Side-chain swaps in an antibody Fv against a cyanobacterial DUF4189 protein

The surface covered by this antibody Fv consisted of a short stretch of strand, the loop following it and one face of the next helix, with a separate proline-bearing loop alongside. It belonged to a DUF4189 domain-containing protein from unclassified Cyanobacteriota. All structures and outcomes described here were computed, and none was confirmed by experiment.

Target sequence: MKFAMQTTKLWLASLGLMATATAVRAEPPGVFYSWRATNTDVPQCITQAEEALMAQNLTAIQADATSVAGRSEDITAVFICLDNAVSTPASTTVMIIVAGTDDEQTVAMREALKTSF

Starting Fv: VH: QVQLQQSGAELVKPGASVKLSCTPSGFSINRVGIQWVKQRPEQGLEWIGRIFARFDDIKYDPKFQGKATITADTSSNTAYLQLSSLTSEDTAVYYCASGAPGGKNPYIFDYWGQGTTVTVSS VL: DIEMTQSPSSLGVSVGEKVTMSCKSSQNLFDDDNGDNLLAWYQQKPGQSPKLLIYWASTRASGVPDRFTGTGSGTDFTLTISSVKAEDLAVYYCQQFFYLPVTFGAGTKLELK

Computed backbone of the complex, before any changes:
């Protein structure tokens, strides 16, 4: 909610100048993703993902055994590292998920993270 | 510039244990997998196992299960290989190895330590 | 385990000669998902640690002279030294990293005459 609008009690209301900030209805954030196979272990995939987030100046980096996330003011990005033990023992699928308020910027971040990884 | 520093030579008796160390120089052990490789005189190279210290994720060649114990201490930036119940078959040079930080694959060994000679004799 | 077979076990050559050595794996080392052969070559000079020469079968490591060339795919791999120098006296090992445990060939010893 933007801060207050000014209201006049006169029924003409025309002179109660409202310094209203028009509330922009929040839209759901755009979510964009990609994935590919890599020939590495999950721990190395997580390390590479964390370094890619830092290279793109994302902060508040949080990692667990299979994922790592980072944030900026308008973007949240997550890497997920999936063990493909069924196909090959050292195969890992990396998934990149980026959410943000501006679709063009969010897609650009996804592409930047793909390259940085 | 030496990127992996190993502990010095060991002369030990059969049945004893020994603990070897490997310390990266110029980068954190948390950025790489530390590999251990055995080389007996006039024989080839045998991979023992590796540790990703950040996650305490350890894998061994089954042939070294029960013989080798791989650990790490992130506060000292050091990985360790412990060999137990030593026999003459354990007389070898032991290398640590790793990929480069931010590297292409952890099993491409860009860096090797200088090796630690373990001699088992009575 | 993937068995790595190197031949010959030793090889005598003169300075300036072309040298070719073979590495064969018991299984296909081509990673269809990434388009790489998961094979590396190492050089070990007397009294020294191994040194990475080639990775992904054909990519030369940083600082490795261009006289060293890796070729091959799948199960059959070759290391070639186009013009041998005296400093190339070493044992050469191939390594697969397609499956754990990582395994090495028994080595090819290069001897200069």

Residues are numbered sequentially along each chain, and those without a VH or VL label are the target's. In the starting model, VH Arg31, VH Arg50 and VH Arg54 formed salt bridges with Glu51, Asp41 and Glu50, respectively. VH Phe52, VH Phe55 and VH Asp57 gathered around Pro43 on the helix, while CDR-L1 lay along Ala37 to Asn39. Each mutant was built on the best design so far, the incumbent, and compared with it.

The first swap was VH Y107N, in CDR-H3, where the tyrosine lay against Asp41 and hydrogen-bonded to it. The change was predicted to be deleterious, and the starting design stayed. The mutant could not be placed reliably on the target, but asparagine was plausibly too short to reach the carboxylate as the tyrosine had.

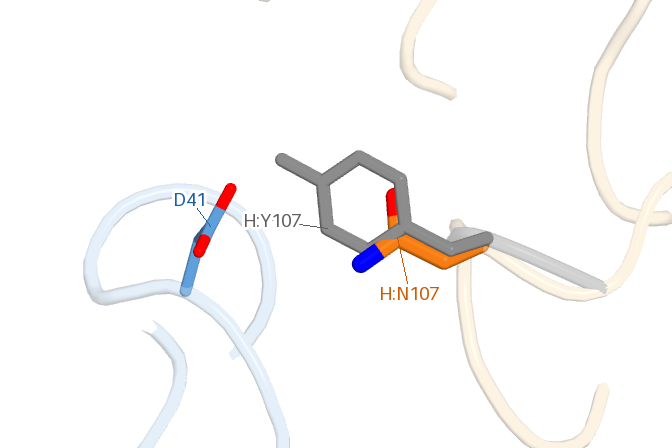
VH Y107N is overlaid on the earlier pose beside Asp41, with the old side chain in gray, the new one in orange and the target in blue. Each close-up shows one of several predicted models, with close polar atoms joined by dashes; the discussion ignores those that don't recur across predictions.

VL L100Y replaced a CDR-L3 leucine that had no consistent contact with the target. This mutant was predicted to bind more tightly and became the incumbent. The tyrosine rested against Ser87, Thr88 and Pro89, and its backbone hydrogen-bonded to that of Ser87. Elsewhere, VH Phe55 picked up Asp64 and VH Tyr107 picked up Ala90, while VH Asn105 and VL Leu38 let go of Asn39. The larger side chain probably helped by reaching surface that leucine had left uncovered.

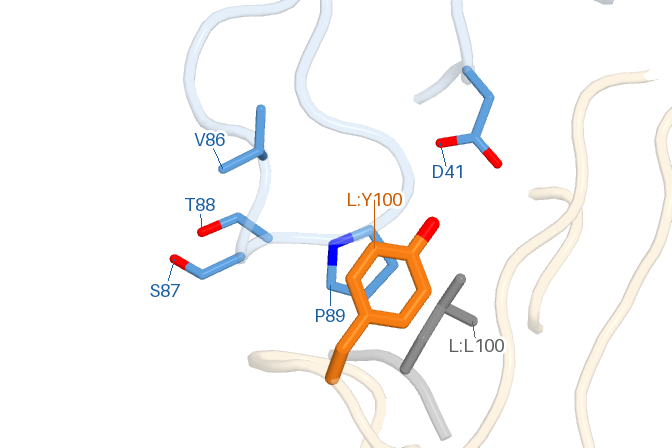
VL L100Y is shown with Asp41 and the stretch from Val86 to Pro89.

In CDR-H3, VH P106A removed a proline that sat against Thr40 and Gln44. The swap was expected to hurt and was dropped. Alanine kept Gln44 but lost Thr40, and although VH Phe52 gained contact with Gln44, VH Tyr107 lost Ala90. A methyl group likely filled too little of the space against this part of the target.

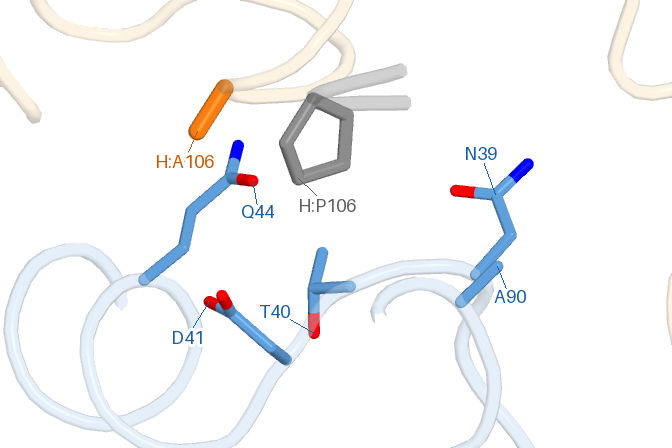
VH P106A is shown among Asn39, Thr40, Asp41, Gln44 and Ala90.

VL F97K put a lysine in place of a CDR-L3 phenylalanine that only grazed Pro89. It was predicted to be severely damaging and was discarded. No dependable model of the complex emerged, and so faint a contact hardly explains the loss. My reading is that the ring supported the neighbouring binder loops, a job poorly suited to a flexible, charged chain.

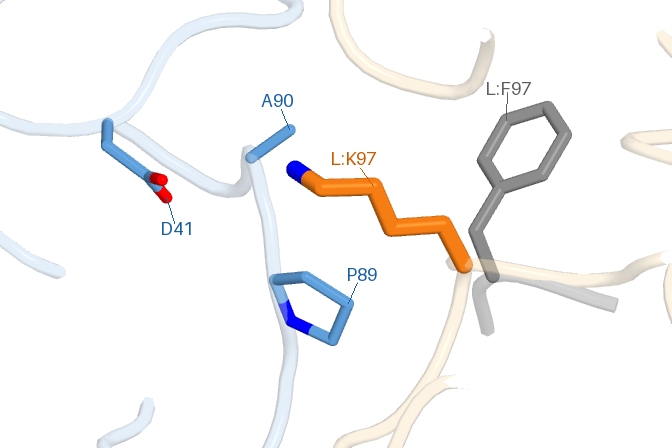
VL F97K is overlaid on the earlier pose near Asp41, Pro89 and Ala90.

VH K104N changed a CDR-H3 lysine that just brushed Asn39. The mutant was predicted to bind more weakly, so the lysine stayed. Its position on the target was uncertain, and the old contact offered little explanation. Giving up a positive charge near an acidic surface may have contributed.

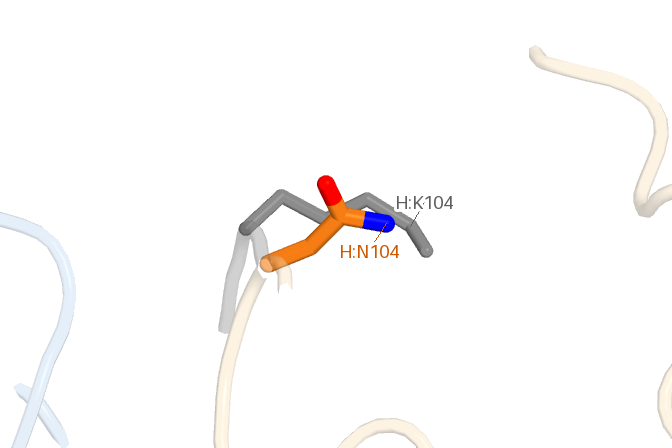
VH K104N is shown with no target residue close enough to draw.

In CDR-H2, VH R54S exchanged the arginine paired with Glu50 for a serine. This was expected to hurt badly and was not kept. The mutant had no trustworthy placement, but the likely cause was simple: serine has neither the charge nor the length to maintain a salt bridge to that glutamate on the helix.

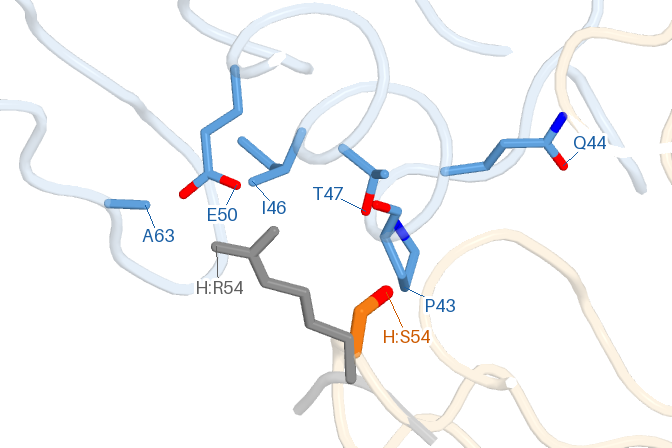
VH R54S is overlaid on the earlier pose, facing Pro43, Gln44, Ile46, Thr47, Glu50 and Ala63.

Next door, VH F55S replaced a ring that lay against Ile46, Asp64 and Ala65. The swap was predicted to be strongly deleterious, and the incumbent stood. The new contacts could not be read with confidence. A small polar side chain would presumably leave the nonpolar surface around Ile46 uncovered.

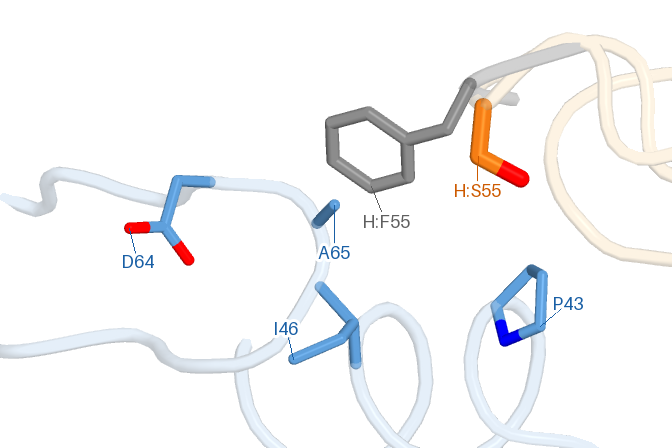
VH F55S is overlaid on the earlier pose with Pro43, Ile46, Asp64 and Ala65.

VH D57G removed the CDR-H2 aspartate side chain that leaned on Pro43. The mutant was predicted to bind far more weakly and was set aside. It found no well-defined position on the target. Besides forfeiting the contact with the proline, glycine may have loosened the loop that presented VH Arg54 and VH Phe55.

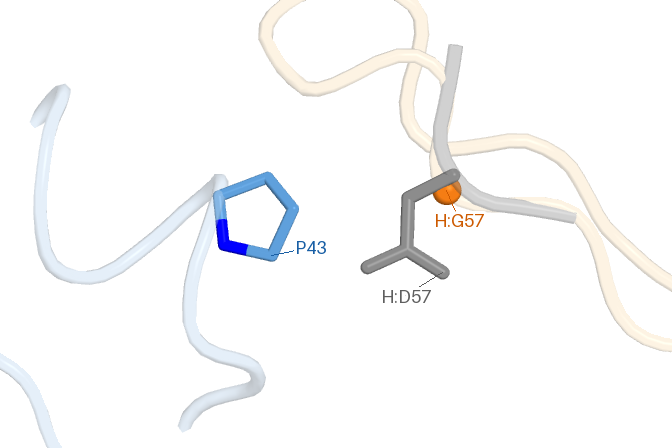
VH D57G is overlaid on the earlier pose next to Pro43.

VH F55K returned to the phenylalanine covering Ile46, Asp64 and Ala65, this time with lysine. It was predicted to be highly damaging, and phenylalanine was retained. Again the modelled complex was unreliable. Since both a short polar residue and a long charged one fared poorly, this patch seemed to need a broad hydrophobic partner.

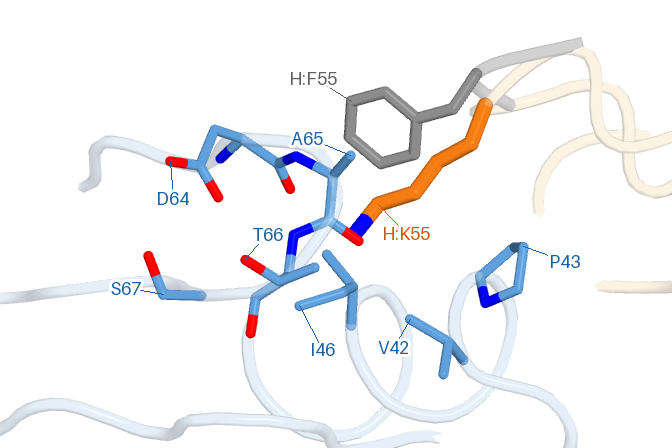
VH F55K is overlaid on the earlier pose near Val42, Pro43, Ile46 and Asp64 to Ser67.

VH Y107K replaced the CDR-H3 tyrosine, which by then touched Pro89 and Ala90 as well as lying against and hydrogen-bonding to Asp41. The swap was predicted to be beneficial and was carried forward. Lysine formed a salt bridge with Asp41. Around it, VH Asn105 regained its hydrogen bond to the Asn39 backbone, VL Asn34 bonded to the Ala37 backbone, and VH Phe52 met Gln44. In exchange, VH Phe55 lost Asp64 and VL Tyr100 lost its hold on Ser87. Lysine probably offered the reach that asparagine lacked, along with a charge complementary to the aspartate.

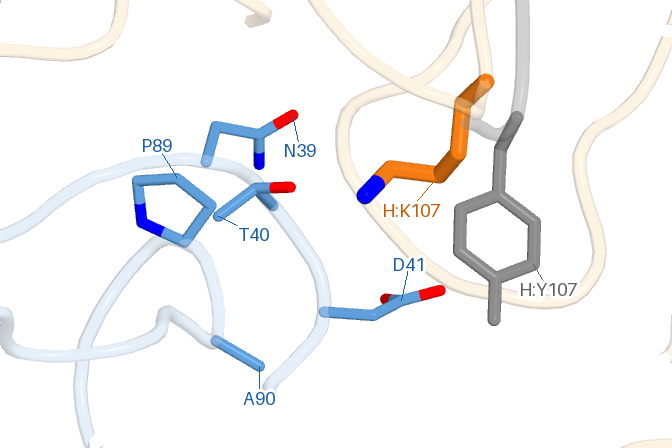
VH Y107K is shown with Asn39, Thr40, Asp41, Pro89 and Ala90.

VH P106E put a glutamate where the proline still rested on Thr40 and Gln44. It was predicted to be advantageous, and this mutant took over as the incumbent. Glutamate preserved those contacts, extended to Asp41 and hydrogen-bonded to its backbone, while VH Lys107 gained a bond to the Asn39 backbone. The swap also brought a negative charge close to that of Asp41. Apparently the added packing and backbone bonding, which alanine had not supplied, outweighed the repulsion, perhaps with nearby VH Lys107 and VH Arg50 softening it.

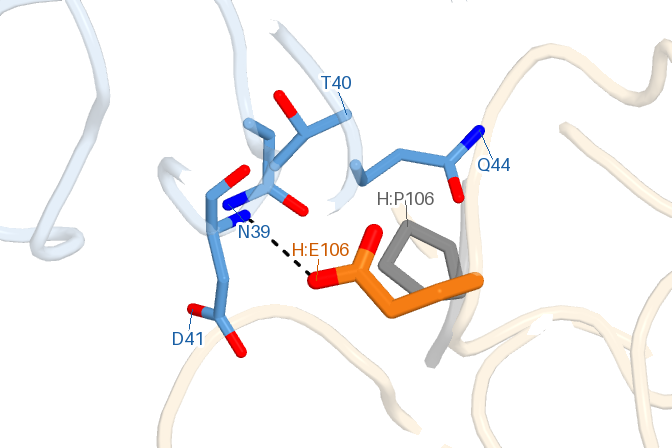
VH P106E is shown against Asn39, Thr40, Asp41 and Gln44.

VL F97Y added a hydroxyl to the CDR-L3 phenylalanine, which now made only glancing contact with Asn39. The swap was predicted to be neutral and was not adopted. Tyrosine touched Asn39 just as lightly. Taken with the lysine result, this suggested that the aromatic ring mattered, probably within the Fv itself, and that the hydroxyl added little.

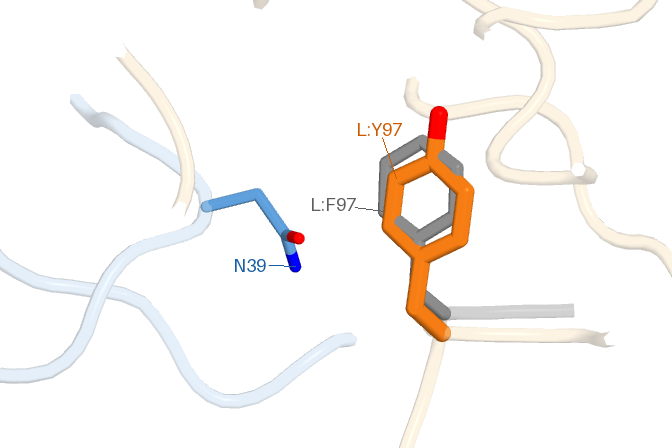
VL F97Y is shown beside Asn39.

VH G33A and VL Y99V came together in one mutant. The CDR-H1 glycine had no persistent target contact, and the CDR-L3 tyrosine lay against Pro89. The pair was expected to help, and both swaps were kept. Alanine likewise made no lasting contact, and valine only skimmed Pro89, so the contacts did not explain the gain. Alanine may have steadied its loop, or valine may have made room for its neighbours, but neither swap was tested alone.

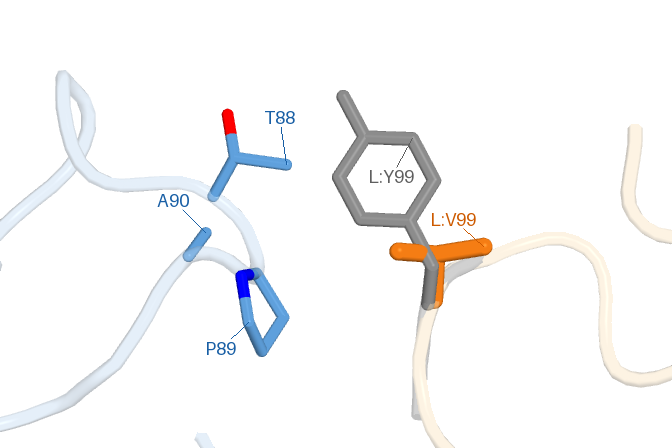
VL Y99V is shown with Thr88, Pro89 and Ala90.

VH K107H replaced the lysine, whose contact in this incumbent was a hydrogen bond to the Asn39 backbone. The mutant was predicted to bind much more weakly, and lysine remained. Histidine made no stable contact with the target. Like asparagine, it is shorter than tyrosine or lysine, and it is mostly uncharged at neutral pH, so it probably could neither reach the loop nor complement its charge.

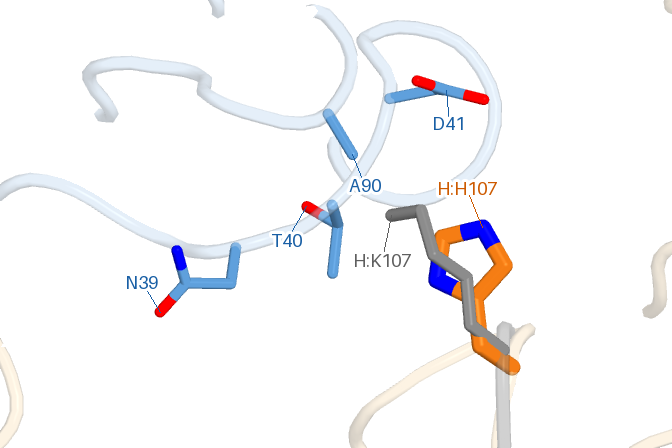
VH K107H is shown with Asn39, Thr40, Asp41 and Ala90.

The best design overall carried VH G33A, P106E and Y107K with VL Y99V and L100Y. It was predicted to bind far more tightly than the starting Fv, and its interface was modelled with confidence.

Final Fv: VH: QVQLQQSGAELVKPGASVKLSCTPSGFSINRVAIQWVKQRPEQGLEWIGRIFARFDDIKYDPKFQGKATITADTSSNTAYLQLSSLTSEDTAVYYCASGAPGGKNEKIFDYWGQGTTVTVSS VL: DIEMTQSPSSLGVSVGEKVTMSCKSSQNLFDDDNGDNLLAWYQQKPGQSPKLLIYWASTRASGVPDRFTGTGSGTDFTLTISSVKAEDLAVYYCQQFFVYPVTFGAGTKLELK

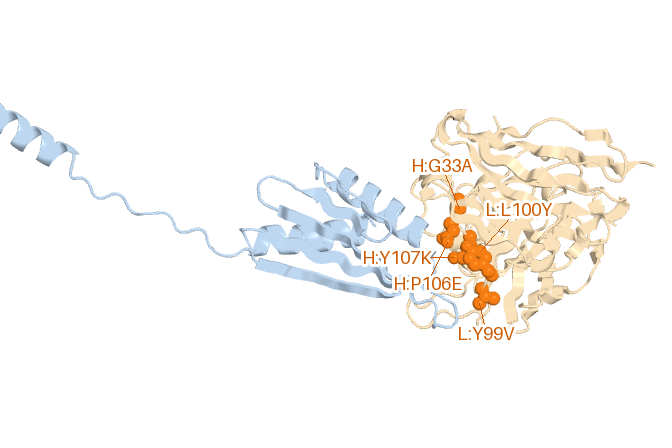
The whole final complex is shown with the target in pale blue, the binder in pale orange and the side chains that differ from the start as orange spheres.

In that model the original arginine salt bridges persisted, but some other contacts had shifted. VL Tyr100 now lay against Asp41 and hydrogen-bonded to it, and VL Phe98 covered Pro89. VH Lys104 reached the backbones of Ser116 and Phe117, and the backbone of VH Gly103 bonded to Gln44.

On the helix, then, the predictions favored an intact CDR-H2: a long cation at VH 54 for Glu50, a hydrophobic ring at VH 55 for Pro43 and Ile46, and aspartate over glycine at VH 57. VH Arg31, VH Arg50 and VH Phe52 also formed part of the interface, though they were never varied. Around the loop from Asn39 to Asp41, they favored side chains long enough to reach and hydrogen-bond, namely glutamate at VH 106, lysine at VH 107 and tyrosine at VL 100. They also favored keeping lysine at VH 104 and an aromatic ring at VL 97, with VH Ala33 and VL Val99 supported only as a pair. The changes to avoid, on these predictions, were shorter side chains at the CDR-H2 and CDR-H3 contacts and lysine in place of the ring at VH 55 or VL 97.